The target was the molybdopterin synthase sulfur carrier subunit from Pseudomonadota.

Target sequence: MAKVVFTSGFARRYTGGVREFEVEAKNLRGVLKAMDALFPGLGAHLEEETTVAINGEYHETGYFQPVPPGAEVFFIPRIEGG

Starting antibody Fv, numbered sequentially along each chain: VH: DVQLQESGPSLVKPSQTLSLTCSVTGDSITSGKWSWIRKFPGNRLEYMGYVFSDGEADYNPSLKSRISITRDTSKNQYYLDLNSVTTEDTATYYCANGGGIYWGQGTLVTVSA VL: DIVLTQSPATLSVTPGNSVSLSCRASQSIGDSLHWYQQKSHESPRLLIKYASTLMSGIPSRFSGSGSGTDFTLSINSVETEDFGMYFCQQRTWDPLTFGGGTKLEIK

Predicted complex (target, then binder):
Amino acid sequence: MAKVVFTSGFARRYTGGVREFEVEAKNLRGVLKAMDALFPGLGAHLEEETTVAINGEYHETGYFQPVPPGAEVFFIPRIEGG
Amino acid sequence: DVQLQESGPSLVKPSQTLSLTCSVTGDSITSGKWSWIRKFPGNRLEYMGYVFSDGEADYNPSLKSRISITRDTSKNQYYLDLNSVTTEDTATYYCANGGGIYWGQGTLVTVSA
Amino acid sequence: DIVLTQSPATLSVTPGNSVSLSCRASQSIGDSLHWYQQKSHESPRLLIKYASTLMSGIPSRFSGSGSGTDFTLSINSVETEDFGMYFCQQRTWDPLTFGGGTKLEIK
């Protein structure tokens, strides 16, 4: 099980304000698919609008990055360049 | 200005491998997703798959073991290989960025004996 | 695979009139539905992302609506440059899929 965490603004927009979820996933793409199962279409928004911290280490959303059991996966709105 | 351009043969014989190159300028293929889409006669579009910036790829299951999408970051190019083609693979092939904003011009590939 | 059913298959319209194009998904896709225009001998052009967000540079006569399974592309006061093919695409469920298209043609 991994603990998925959103910012309050992202949660208000997409999950009805719920910030935390427990999901079964082995990698970051599996987390996106689990969120699509709960909120159809959310995976695409996560991939385009966020970066992700897995146990405090930052990664690009959508990679095949492994998610260790019990990991915290925190989606953070992406700061666009320029 | 992101630009994508497909290149490769326009005629391939059945059972051969269809190989195409997408050349990208104005952005680095080490960032984002880079995809292949084809359009069959009769206007049916099919999303074939993509390669991620980390080099991993994901494919339409309908193409399963026949497809490979790879990249060469030193050339800023990514590639499509489609094995064991039949006449049903005749289509216009497009490369596109992951958001579907920038597309190549498309290249018609005919599979004919 | 998610099937996107576009209707009508062909829509004949006199320039200046308004039209609506339908895209229906076989299961919920949320709002992750994009609309493309493709004219003869051109690449697809993204008009609308996420059901209703108009892309930069697309005329304001284009608009999109819907969520879940039923989506609509509307064109107010069709212009001659608007004729061509229109495709919807869902981006929620792998593999990504396109609708069969609607041909918009002059009446």

All structures and outcomes here were predicted by modelling, and none was tested experimentally.

The predicted affinity of the light D31T and L96M variant came out far behind the starting design. Light Asp31 (CDR-L1) had hydrogen-bonded and packed with target His45, while light Leu96 (CDR-L3) had no consistent contact. The variant could not be placed reliably on the target. Losing a carboxylate beside histidine may have mattered, but the replacements were not separated.

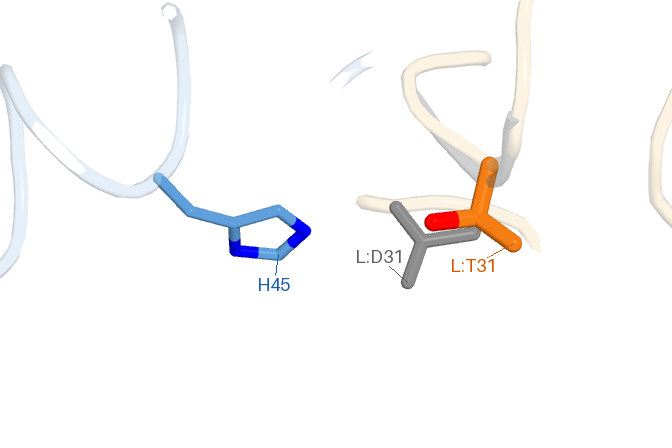
Light D31T near target His45, laid onto the earlier pose, with the old side chain gray, the new one orange and target residues blue. Dashes in these pictures mark polar contacts in a single prediction; only those that persist from model to model count as bonds in the text.

The heavy S53T variant was expected to bind more weakly than the working design, still the starting sequence. Heavy Ser53 (CDR-H2) had hydrogen-bonded to target Glu60 and Tyr63 and packed against the latter. Threonine kept the hydroxyl yet gave no dependable binding mode, so its extra methyl may have crowded the site.

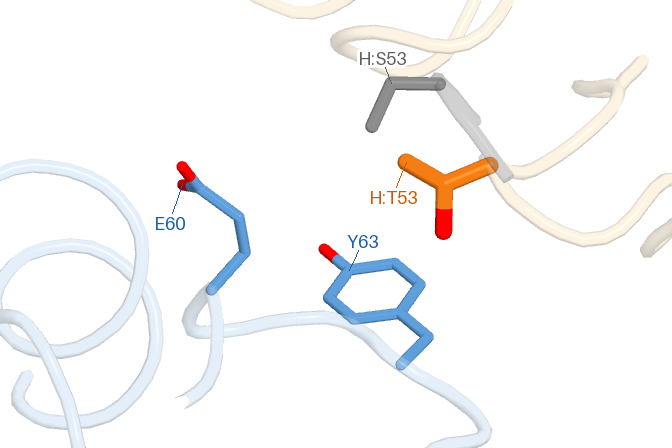
Heavy S53T with target Glu60 and Tyr63.

In the model, binding by the heavy A57W and light Y50K variant greatly underperformed the working design. Heavy Ala57 (CDR-H2) had only grazed target Phe64, whereas light Tyr50 (CDR-L2) had packed against target His45 and Glu48 and hydrogen-bonded to Glu48. No convincing complex emerged. Lysine could complement glutamate but lacks a flat packing surface, and the bulky tryptophan may also have interfered.

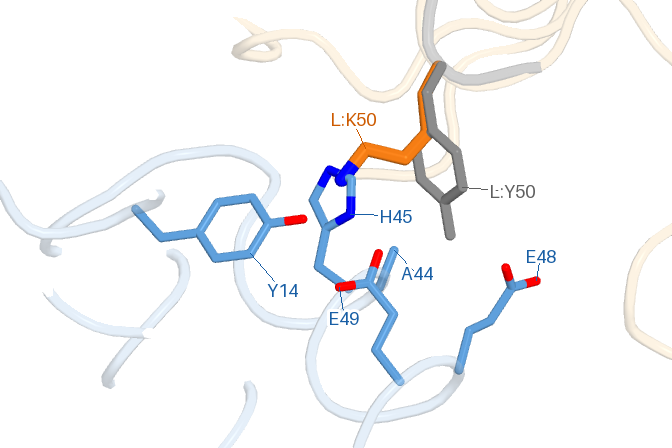
Light Y50K, laid onto the earlier pose, near target Ala44, His45 and Glu48.

Heavy S53G with light Y50S came out far behind the working design in predicted affinity. The pair removed the hydroxyl serving target Glu60 and Tyr63 and the ring lying against target His45 and Glu48. Either loss could explain why the docking became uncertain.

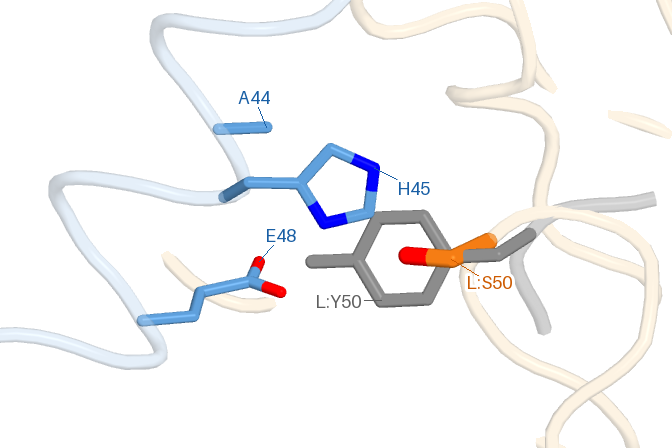
Light Y50S with target Ala44, His45 and Glu48.

A variant combining heavy S53T with light I29V and D31W was expected to bind far more weakly than the working design. Light Ile29 (CDR-L1) had only brushed target Pro40 and Gly41. No reliable placement was found. S53T had already been unfavorable alone, and replacing light Asp31, the partner of target His45, may have compounded it.

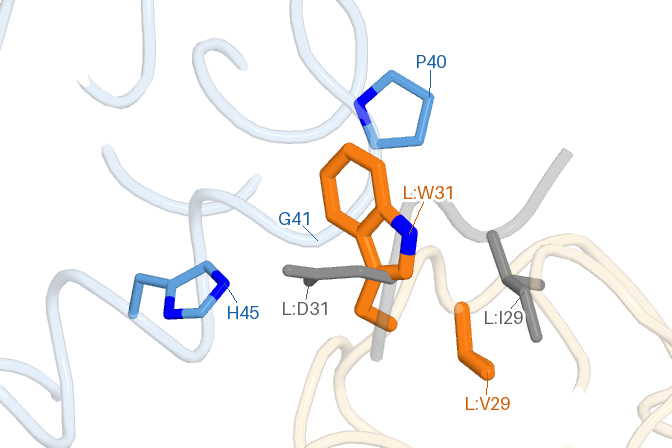
Light D31W and I29V with target Pro40, Gly41 and His45.

The heavy G99R variant outperformed the working design in predicted binding and took its place. Heavy Gly99 (CDR-H3) had made no lasting contact, whereas arginine packed against target Glu48. Reaching this acidic helix residue with a long, positive side chain apparently outweighed the nearby like charge of target Arg78 and some lost packing on target Pro40, Tyr63 and Phe64.

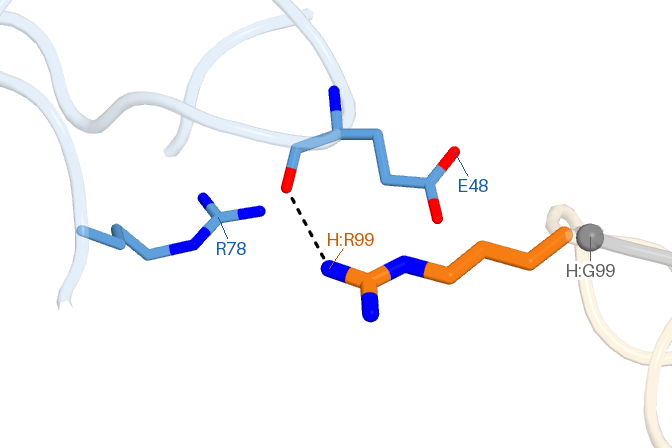
Heavy G99R with target Glu48 and Arg78.

Computed affinity for heavy Y50E with light S32L and D94W fell far behind the working design. Heavy Tyr50 (CDR-H2) had hydrogen-bonded to target Arg29, light Ser32 (CDR-L1) had bonded to the target Gly41 backbone, and light Asp94 (CDR-L3) had formed salt bridges with target Arg29 and Lys33. The variant had no trustworthy pose. Neither leucine nor tryptophan could reproduce those light-chain bonds, though blame could not be apportioned.

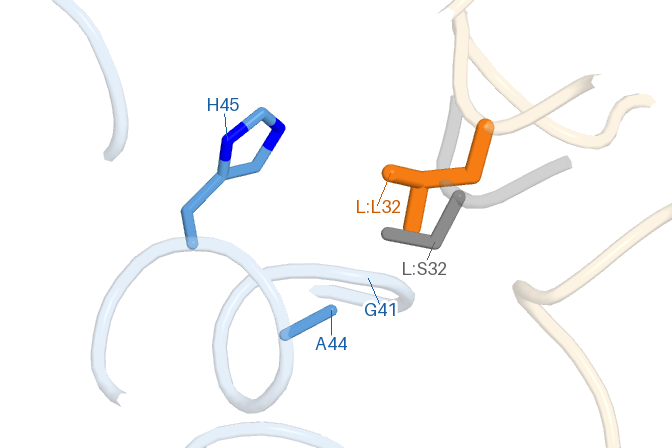
Light S32L with target Gly41, Ala44 and His45.

The light I29L variant was expected to bind more tightly and became the working design. Like isoleucine, leucine only skimmed target Pro40 and Gly41, but neighboring light Ser28 regained its packing on Pro40. The benefit may have been indirect, through the shape of CDR-L1.

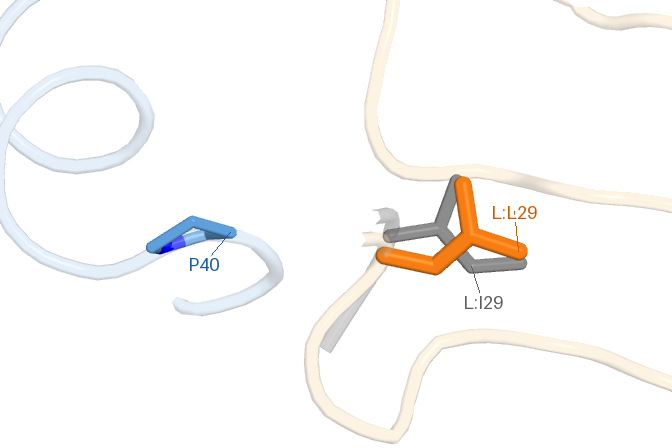
Light I29L with target Pro40.

Modelled binding of the light W93A variant badly underperformed the working design. Light Trp93 (CDR-L3) had packed against target Asp36 and Pro40, where a helix gives way to a loop, and alanine held neither contact. The bond from heavy Ser53 to target Glu60 and the salt bridge from light Asp94 to target Lys33 also vanished, suggesting that the indole steadied the wider interface.

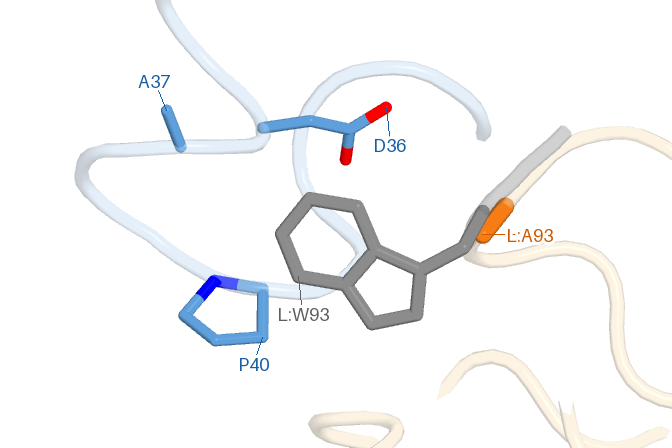
Light W93A with target Asp36, Ala37 and Pro40.

The heavy G32T variant came out behind the working design in predicted affinity. The backbone of heavy Gly32 (CDR-H1) had hydrogen-bonded to target Glu60. Threonine made no persistent contact, and heavy Ser53 lost Glu60 too. A branched side chain may have disfavored the backbone shape that glycine allowed.

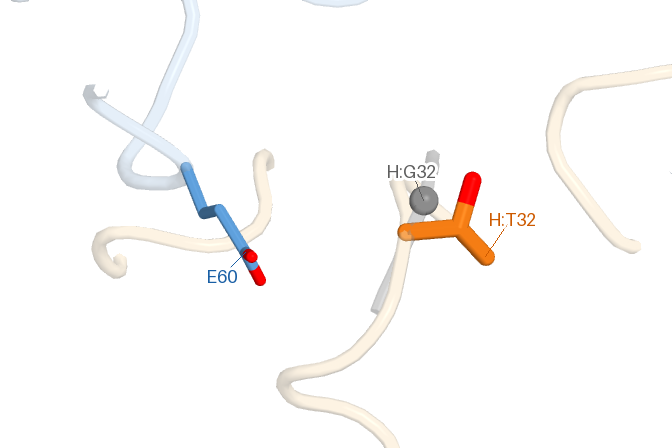
Heavy G32T with target Glu60.

The light W93L variant was expected to bind much more weakly than the working design. Leucine, like alanine, lost the packing on target Asp36 and Pro40, and heavy Ser53 again released target Glu60. A new salt bridge from light Arg91 to target Glu48 did not compensate. The site seemed to need a broad ring beyond mere hydrophobicity.

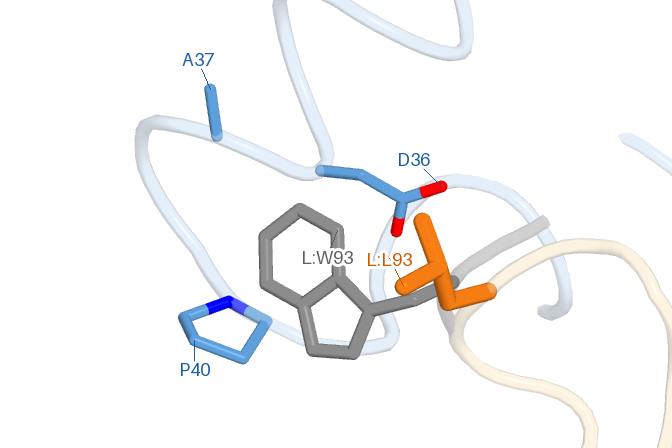
Light W93L with target Asp36, Ala37 and Pro40.

Heavy Y50M and E56D with light Y50F outperformed the working design in modelled binding, and all three were carried forward. Heavy Met50 gave up tyrosine's hydrogen bond to target Arg29, while the shorter heavy Asp56 (CDR-H2) still packed on target Phe64. Light Phe50 lost the hydrogen bonds to target Glu48 and the Ala44 backbone but kept packing on Ala44, His45 and Glu48, suggesting that the ring mattered more than the hydroxyl. Heavy Ser53 gained packing on target Tyr63, and heavy Lys33 lost packing on target Glu47. No single replacement could be credited.

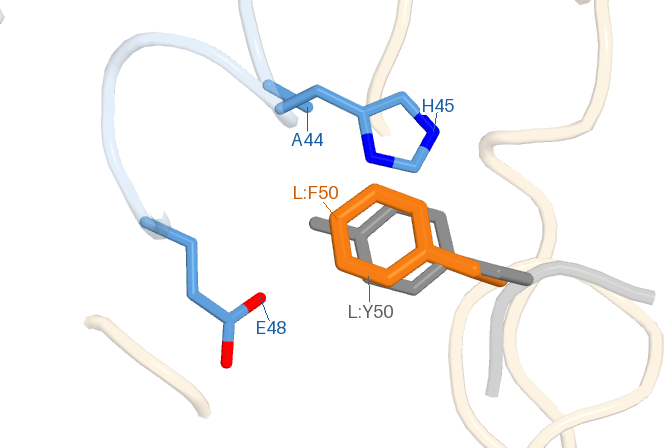
Light Y50F with target Ala44, His45 and Glu48.

The computed affinity of the light F50W variant fell far behind the working design. Tryptophan packed on the same target Ala44, His45 and Glu48, and heavy Arg99 gained a salt bridge to Glu48. However, heavy Phe52 lost target Phe64, and heavy Ser53 lost target Tyr63, which heavy Asp58 now touched. The larger ring may have shifted the whole antibody.

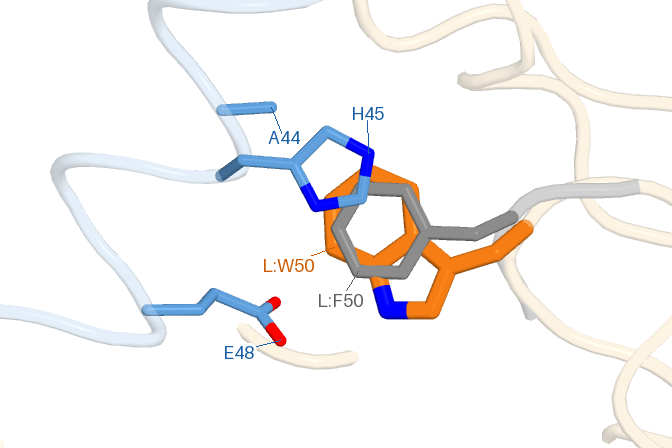
Light F50W with target Ala44, His45 and Glu48.

The heavy F52Y and D54E variant, both replacements in CDR-H2, was expected to bind more tightly and became the working design. Heavy Tyr52 kept phenylalanine's packing on target Tyr63 and Phe64 but left Arg29 and Gly62. Heavy Asp54 had lacked a stable contact, whereas the longer glutamate packed on target Gly62 and Phe64 and hydrogen-bonded to the backbone of Tyr63 and Phe64. Heavy Ser53 lost target Tyr63, and heavy Arg99 no longer sat near target Arg78. The new backbone bonds plausibly helped, though neither replacement was tried alone.

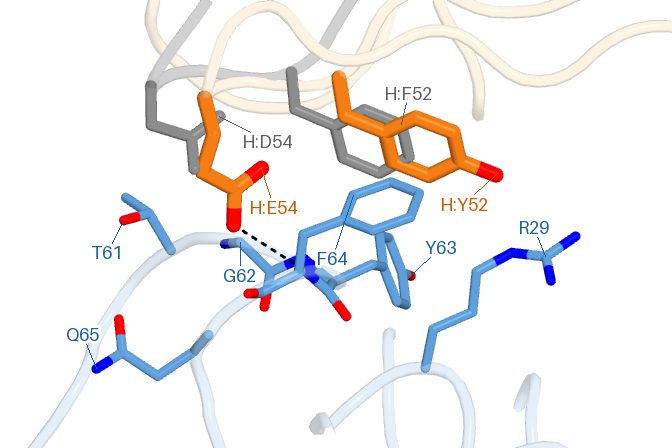
Heavy F52Y and D54E with target Arg29 and the Thr61 to Gln65 loop.

Predicted binding of the light R91Y and T92N variant, both in CDR-L3, greatly underperformed the working design. Light Tyr91 traded arginine's salt bridge with target Glu48 for packing on Ala44. Light Asn92 left threonine's site on target Pro40 and Gly41, instead hydrogen-bonding to Asp36 and packing on Gly43 and Ala44. Heavy Glu54 also lost its bond to the target Tyr63 backbone. The new contacts apparently could not replace the charge pair and loop packing.

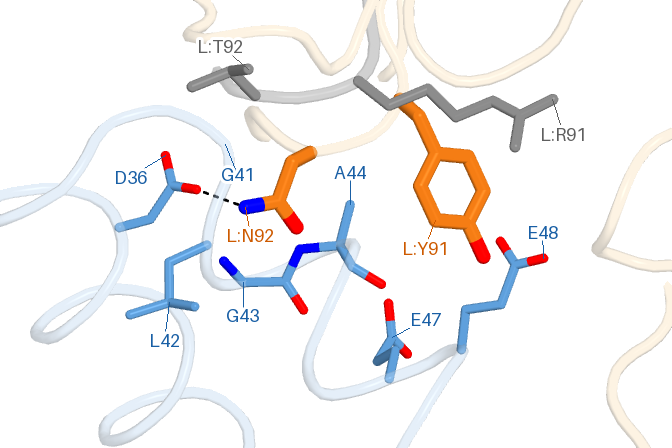
Light R91Y and T92N with target residues including Asp36, Gly41, Ala44 and Glu48.

The light L29W variant came out far behind the working design in computed affinity. Tryptophan made only glancing contact with target Pro40 and Gly41, as leucine had, and with Asp36. Light Asp31 lost packing on target His45, light Lys49 lost its salt bridge to target Glu48, and heavy Glu54 lost its bond to target Tyr63. The bulk probably distorted CDR-L1.

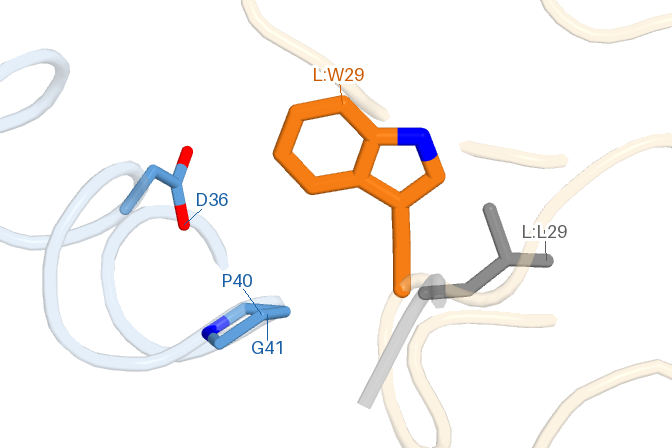
Light L29W with target Asp36, Pro40 and Gly41.

The light G30I variant was expected to bind far more weakly than the working design. Isoleucine packed on target Pro40, which light Gly30 (CDR-L1) had scarcely reached, but light Trp93 lost target Asp36 and heavy Arg99 again approached target Arg78. The added side chain may have displaced more valuable packing.

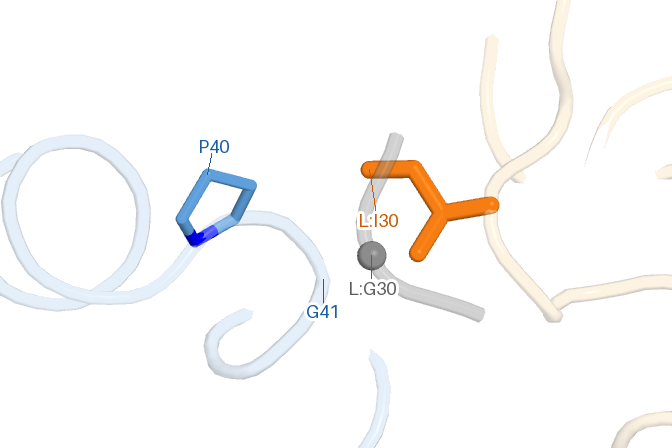
Light G30I with target Pro40 and Gly41.

The best design overall carried heavy Y50M, F52Y, D54E, E56D and G99R with light I29L and Y50F. It was predicted to bind far better than the start, through a confidently modelled interface.

Final sequence: VH: DVQLQESGPSLVKPSQTLSLTCSVTGDSITSGKWSWIRKFPGNRLEYMGMVYSEGDADYNPSLKSRISITRDTSKNQYYLDLNSVTTEDTATYYCANGRGIYWGQGTLVTVSA VL: DIVLTQSPATLSVTPGNSVSLSCRASQSLGDSLHWYQQKSHESPRLLIKFASTLMSGIPSRFSGSGSGTDFTLSINSVETEDFGMYFCQQRTWDPLTFGGGTKLEIK

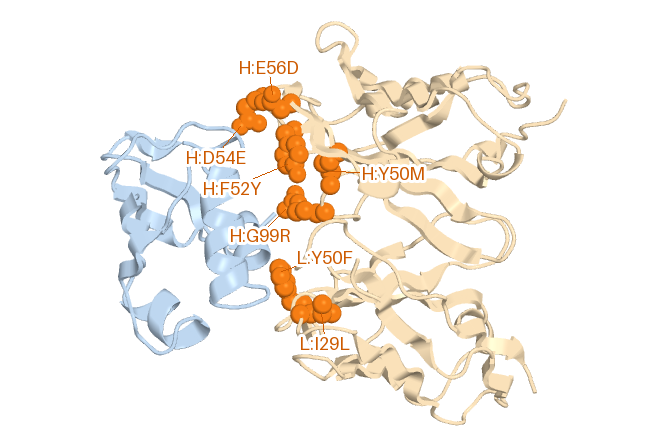
The final complex, with the target pale blue, the binder pale orange and the changed side chains as orange spheres.

The predictions favored a broad indole at light 93 against target Asp36, Ala37 and Pro40, with light Thr92 alongside, and a phenyl-sized ring at light 50 against target Ala44, His45 and Glu48. They favored matching charges: heavy Arg99, light Lys49 and light Arg91 around target Glu48, heavy Lys33 at target Glu47, heavy Asp58 at target Arg29, and light Asp94 at target Arg29 and Lys33. Light Asp31 supplied a hydrogen bond to target His45. On the target Gly62 to Phe64 loop, the preferred combination was an aromatic ring at heavy 52, a small serine at heavy 53 and a glutamate at heavy 54 long enough to reach the backbone.

The predictions argued against branched side chains at heavy 32, heavy 53 and light 30, tryptophan at light 29 or 50, and smaller aliphatic residues at light 93. An added local contact was not favored when it came at the expense of established ones elsewhere.